# Editing a nanobody against a bacterial SET domain-containing protein

The target is a bacterial SET domain-containing protein, possibly just one domain of it.

Target sequence: MAGNDGFSPGGYLLACCKYRTKEEILELFRSLGVKYISRSRVDWEPLFSIPLDRTPYYLANKEGFERLAAVYGNHIRNAAMAPVYIKKVNDTIGLGVFAAAPIDAGEFIGEYAGVVQVAGKHTVTYTSENGYESDYSWYYLDSPQGAPPLEINGRLEGNEMRFVNHGTAPNLNVEHTIVDGQWVLFFTAARQIAKDEQLLISYGEEYWDGGYRTMAEQTDPAAVCHGKG

Starting nanobody, numbered sequentially: DVQLVESGGGLVQAGGSLRLSCAASGFTFSSYQMYWGRQAPGKGREWVSGISSDGDGTAYASSVKGRFTISRDNAKNTLYLQMNNLKPEDTALYYCARLGDTPFSKLYWGQGTQVTVSS

All structures and changes in binding described here are computed, not measured.

## Step 1: Binder positions 35 and 108

Given tryptophan in place of Tyr35 in CDR1 and phenylalanine in place of Tyr108 in CDR3, the variant is expected to bind far more weakly than the starting nanobody, our initial reference. Tyr35 rests against target Tyr139, and Tyr108 against target Glu206. The variant cannot be placed reliably, so the cost of the larger ring cannot be separated from that of the missing hydroxyl. Both edits are dropped.

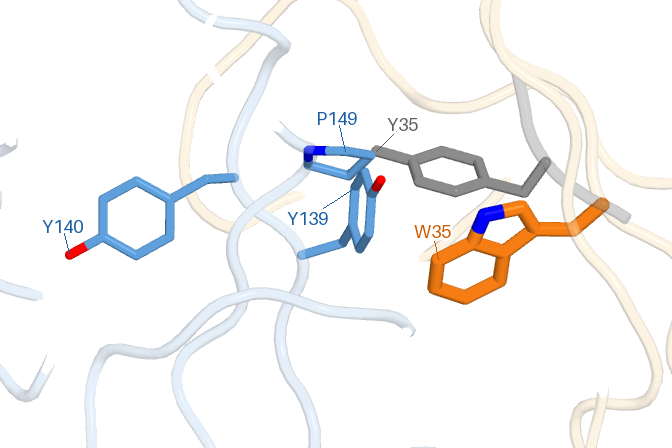
Tryptophan in place of Tyr35 near target Tyr139 and Pro149, with the old side chain gray, the new one orange and target residues blue. The close-ups each come from a single predicted structure, whose polar contacts are dashed; some don't hold up in repeat predictions, and the text doesn't count them.

## Step 2: Binder position 104

The binder is altered by arginine in place of Phe104 in CDR3, and its predicted grip loosens greatly. The phenyl ring sits among target Tyr140, Ile152, His176, Trp183 and Leu185, while its main chain hydrogen-bonds to that of target Tyr139. No dependable complex emerges with arginine, probably because this largely hydrophobic pocket cannot compensate a buried charge. Phe104 stays.

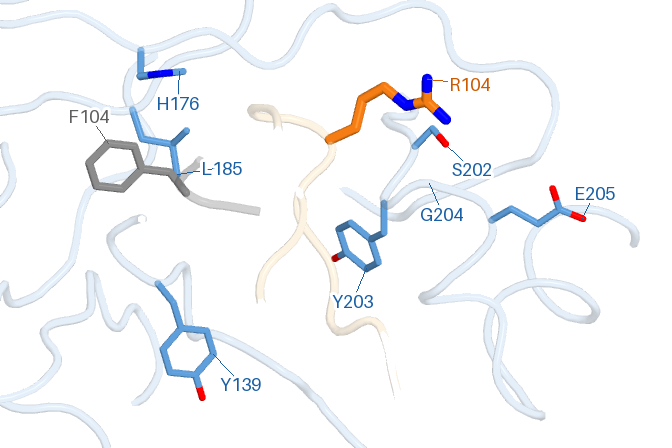
Arginine in place of Phe104, overlaid on the reference pose near target Tyr139, His176 and Leu185.

## Step 3: Binder positions 51 and 104

Introduced into the reference, proline in place of Ile51 and histidine in place of Phe104 produce a large loss in predicted binding. Ile51, in CDR2, only grazes target Pro149, but proline could distort the backbone there. Histidine keeps an aromatic ring, though a smaller, more polar one. With the variant's placement uncertain, either could be responsible, and neither is kept.

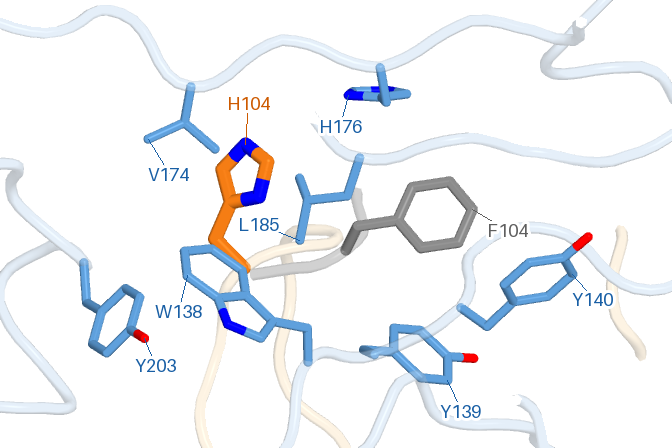
Histidine in place of Phe104, with target Tyr140, His176 and Leu185.

## Step 4: Binder position 50

With asparagine in place of Gly50 in CDR2, the modelled hold on the target loosens. Glycine lies at the edge of target Pro149, and asparagine merely brushes target Ala147, Pro148 and Pro149. The nanobody shifts, perhaps to make room. Its Tyr35 gains a hydrogen bond to target Asp142 and its Trp47 meets the two prolines, but its Gln33 loses contact with target Leu141 and Asp142 and a hydrogen bond to the Tyr140 backbone. Glycine remains.

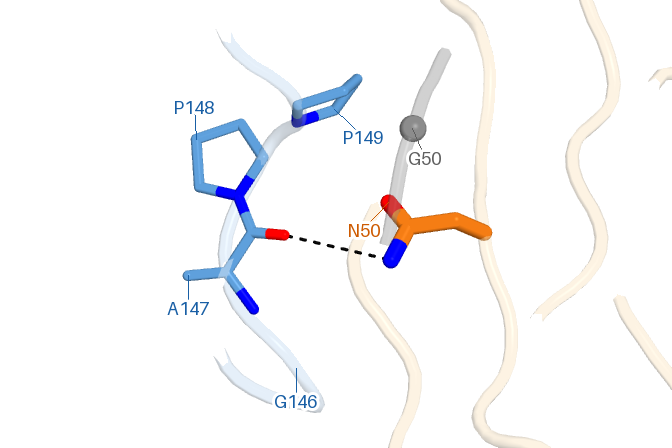
Asparagine in place of Gly50, beside target Ala147, Pro148 and Pro149.

## Step 5: Binder positions 50 and 104

With tyrosine in place of Gly50 and asparagine in place of Phe104, predicted affinity is severely compromised. There is no trustworthy complex to inspect. Plausibly, tyrosine crowds the target loop around Pro149, while a small amide poorly fills the phenyl ring's pocket. The reference is unchanged.

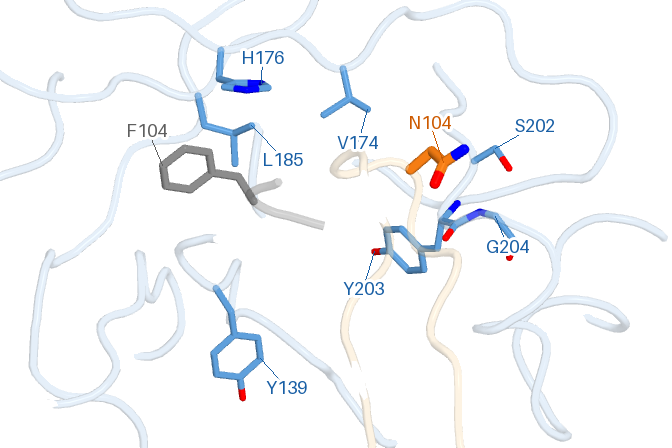
Asparagine in place of Phe104, superimposed on the reference pose near target Tyr139, His176 and Leu185.

## Step 6: Binder positions 104 and 106

For the variant with isoleucine in place of Phe104 and arginine in place of Lys106, computed affinity declines sharply. Lys106, also in CDR3, forms a salt bridge with target Asp135, hydrogen-bonds to the target backbone at Asp135 and Ser137, and lies against target Trp138, Tyr203 and Tyr207. Arginine keeps the charge and isoleucine the hydrophobicity, yet no convincing binding mode results. Shape may therefore matter at one or both sites. Both edits are discarded.

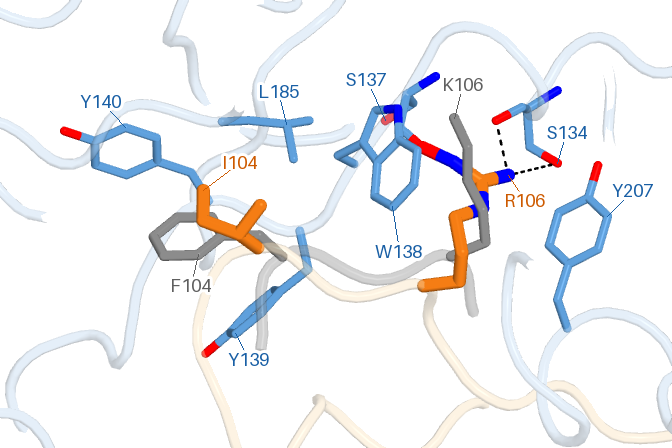
Isoleucine in place of Phe104 and arginine in place of Lys106, with target Trp138, Tyr140 and Tyr207.

## Step 7: Binder position 33

Given asparagine in place of Gln33 in CDR1, the variant is expected to surpass the reference in binding. Glutamine hydrogen-bonds to the target backbone at Tyr140 and Ser143. Asparagine trades these for a main-chain hydrogen bond with target Leu141, while still touching Asp142 and bonding to the Ser143 side chain. Binder Tyr32 now meets target Leu141, although binder Ser53 loses its bonds to Asp142. The shorter side chain may let CDR1 settle closer to this target loop. This variant becomes the reference.

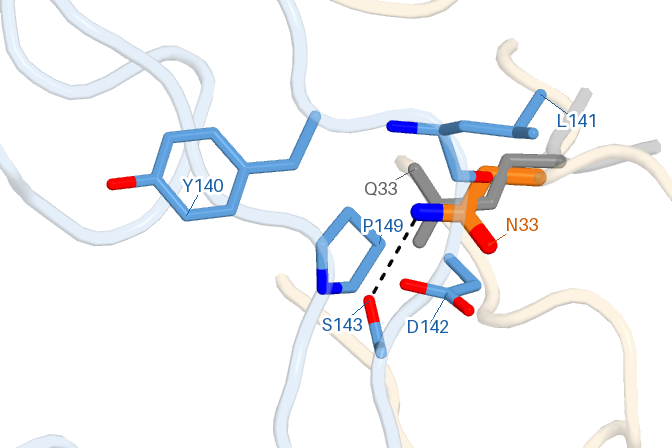
Asparagine in place of Gln33, beside target Leu141, Asp142 and Ser143.

## Step 8: Binder positions 33 and 107

The binder receives tyrosine in place of Asn33 and isoleucine in place of Leu107, and its predicted grip is much weakened. Asn33 fits against the target's Leu141 loop, and Leu107, in CDR3, leans on target Tyr139. A bulky ring or a differently branched chain could disturb these fits, but the model is too uncertain to say which. Neither edit survives.

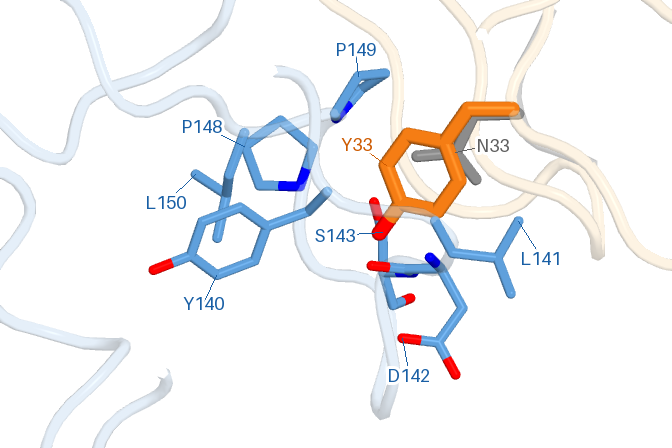
Tyrosine in place of Asn33, overlaid on the reference pose near target Leu141, Ser143 and Pro149.

## Step 9: Binder position 104

Introduced into the reference, lysine in place of Phe104 produces a steep loss in computed binding. The nanobody moves, and lysine forsakes the hydrophobic pocket for the target backbone at Asp135 and Ser137, alongside Trp138 and Tyr203. That is the site binder Lys106 occupies in the reference, suggesting that an amine suits it better than the pocket. Phe104 is retained.

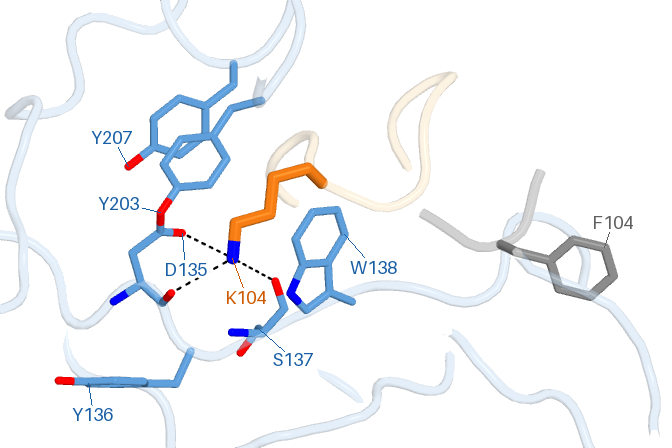
Lysine in place of Phe104 near target Asp135, Ser137 and Trp138, with the reference laid onto the variant's pose.

## Step 10: Binder positions 103 and 105

With lysine in place of Pro103 and threonine in place of Ser105, both in CDR3, the predicted hold loosens drastically. Pro103 contacts target Tyr57, Leu141 and His176, while Ser105 pairs its backbone with that of target Tyr139. The variant finds no well-defined position. Charge in a mostly nonpolar patch, or branching beside the backbone pairing, might explain this. The reference stands.

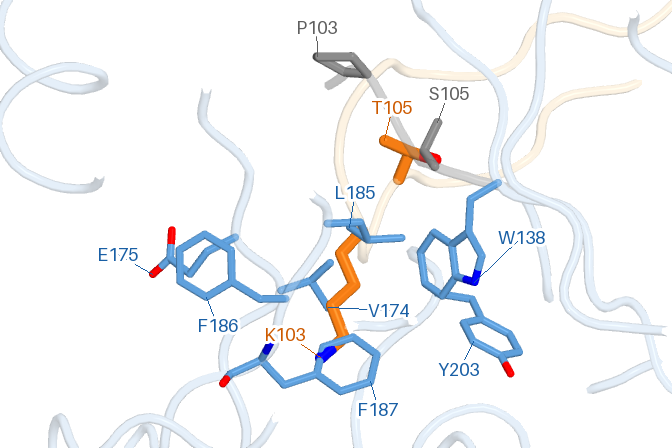
Lysine in place of Pro103 and threonine in place of Ser105, superimposed on the reference pose near target Trp138, Leu185 and Tyr203.

## Step 11: Binder positions 56 and 103

With tyrosine in place of Asp56 in CDR2 and tryptophan in place of Pro103, predicted affinity is improved. Either residue at 56 only skims target Gly146. Trp103 keeps proline's partners, adds target Tyr140, Asp142 and Trp183, and hydrogen-bonds through its backbone to target Tyr57 and Leu141. Binder Ser53 regains a bond to Asp142, while binder Phe104 reaches target Val184 but loses its backbone bond to Tyr139.

The broad indole and a backbone NH, which proline lacks, offer a plausible explanation, though neither edit is tested alone. Both enter the reference.

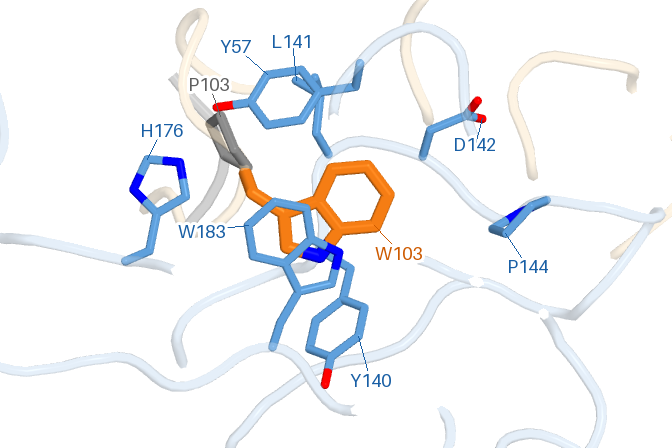
Tryptophan in place of Pro103, among target Tyr57, Leu141, His176 and Trp183.

## Step 12: Binder positions 99 and 106

For the variant with valine in place of Leu99 and arginine in place of Lys106, both in CDR3, modelled affinity holds roughly steady. Valine still touches target Tyr139 and Leu141. Arginine preserves the salt bridge and backbone bonds and adds a hydrogen bond to target Tyr203, but CDR1 loses contacts with target Leu141 and Asp142. This tolerance points toward Ile104 as the problem in step 6, although the backgrounds differ. Neither edit is adopted.

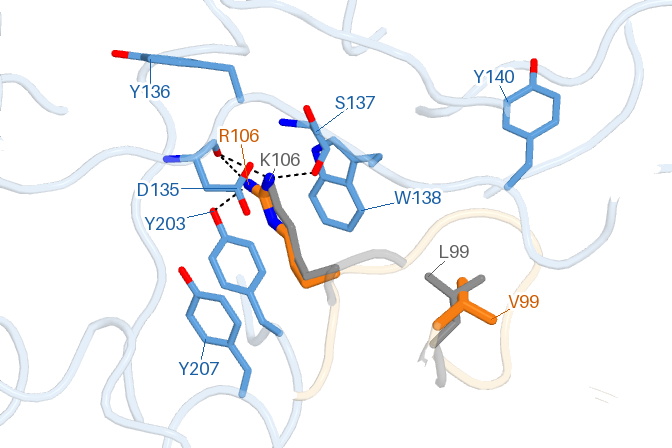
Arginine in place of Lys106 and valine in place of Leu99, with target Asp135, Trp138 and Tyr203.

## Step 13: Binder positions 104 and 106

Given threonine in place of Phe104 and isoleucine in place of Lys106, the variant is expected to fall far short of the reference in binding. Thr104 makes a backbone bond with target Tyr139 but none of the pocket contacts. Ile106 still meets target Tyr203 and Tyr207, without lysine's salt bridge or hydrogen bonds. The nanobody repositions and its Trp103 reaches target Tyr139 and Ile152, apparently too little compensation. Both edits are set aside.

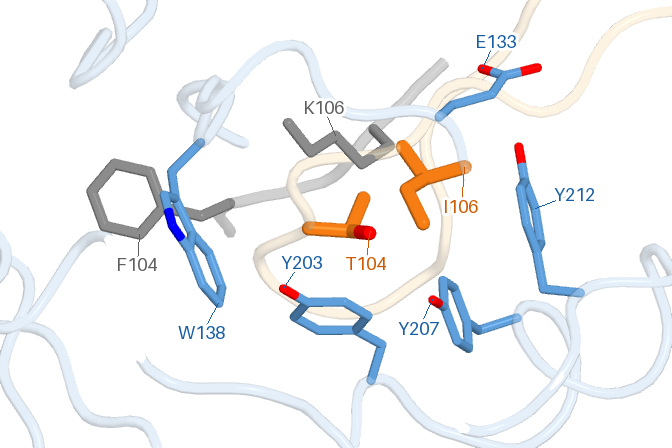
Threonine in place of Phe104 and isoleucine in place of Lys106 near target Trp138, Tyr203 and Tyr207, with the reference laid onto the variant's pose.

## Step 14: Binder positions 31 and 32

CDR1 is altered by aspartate in place of Ser31 and asparagine in place of Tyr32, and the predicted grip tightens. Ser31 lightly brushes target Leu141 and Asp142, and Asp31 brushes only Leu141. Tyr32 rests on that leucine, whereas Asn32 has no consistent partner on the target. These contacts do not explain the gain. Both edits are carried forward.

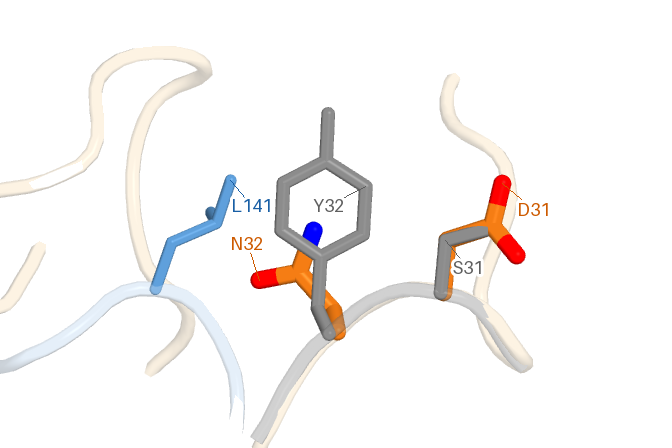
Aspartate in place of Ser31 and asparagine in place of Tyr32, beside target Leu141.

## What this target wants from a binder

The best design is that of step 14, carrying Asp31, Asn32, Asn33, Tyr56 and Trp103. It is predicted to bind far better than the starting nanobody, through a confidently modelled interface.

Final sequence: DVQLVESGGGLVQAGGSLRLSCAASGFTFSDNNMYWGRQAPGKGREWVSGISSDGYGTAYASSVKGRFTISRDNAKNTLYLQMNNLKPEDTALYYCARLGDTWFSKLYWGQGTQVTVSS

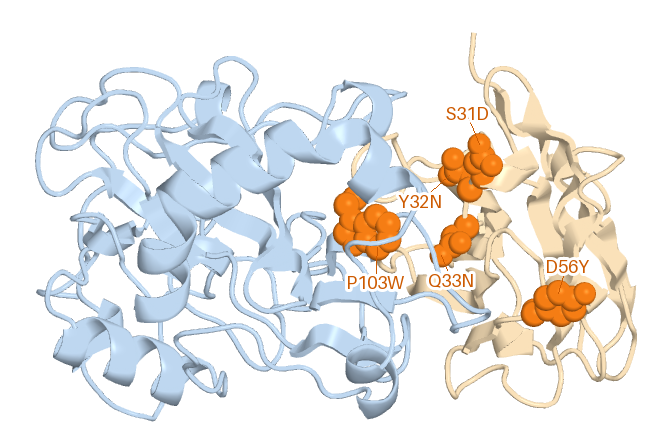
The final complex, with the target pale blue, the binder pale orange and side chains that differ from the start as orange spheres.

The predictions favor an interface centred on CDR3. Tryptophan at binder position 103 and phenylalanine at 104 cover the hydrophobic surface around target Tyr140, His176 and Trp183. The backbone of binder Ser105 pairs with target Tyr139, and a long cation at 106, lysine or apparently arginine, reaches target Asp135.

Around this core, they favor a short amide at binder position 33 beside target Ser143, with binder Tyr35, Trp47, Leu99 and Leu107 left surrounding target Tyr139. They argue against adding bulk at binder Gly50 and, most consistently, against replacing Phe104: every variant lacking it, whether edited singly or in a pair, is predicted to bind far worse.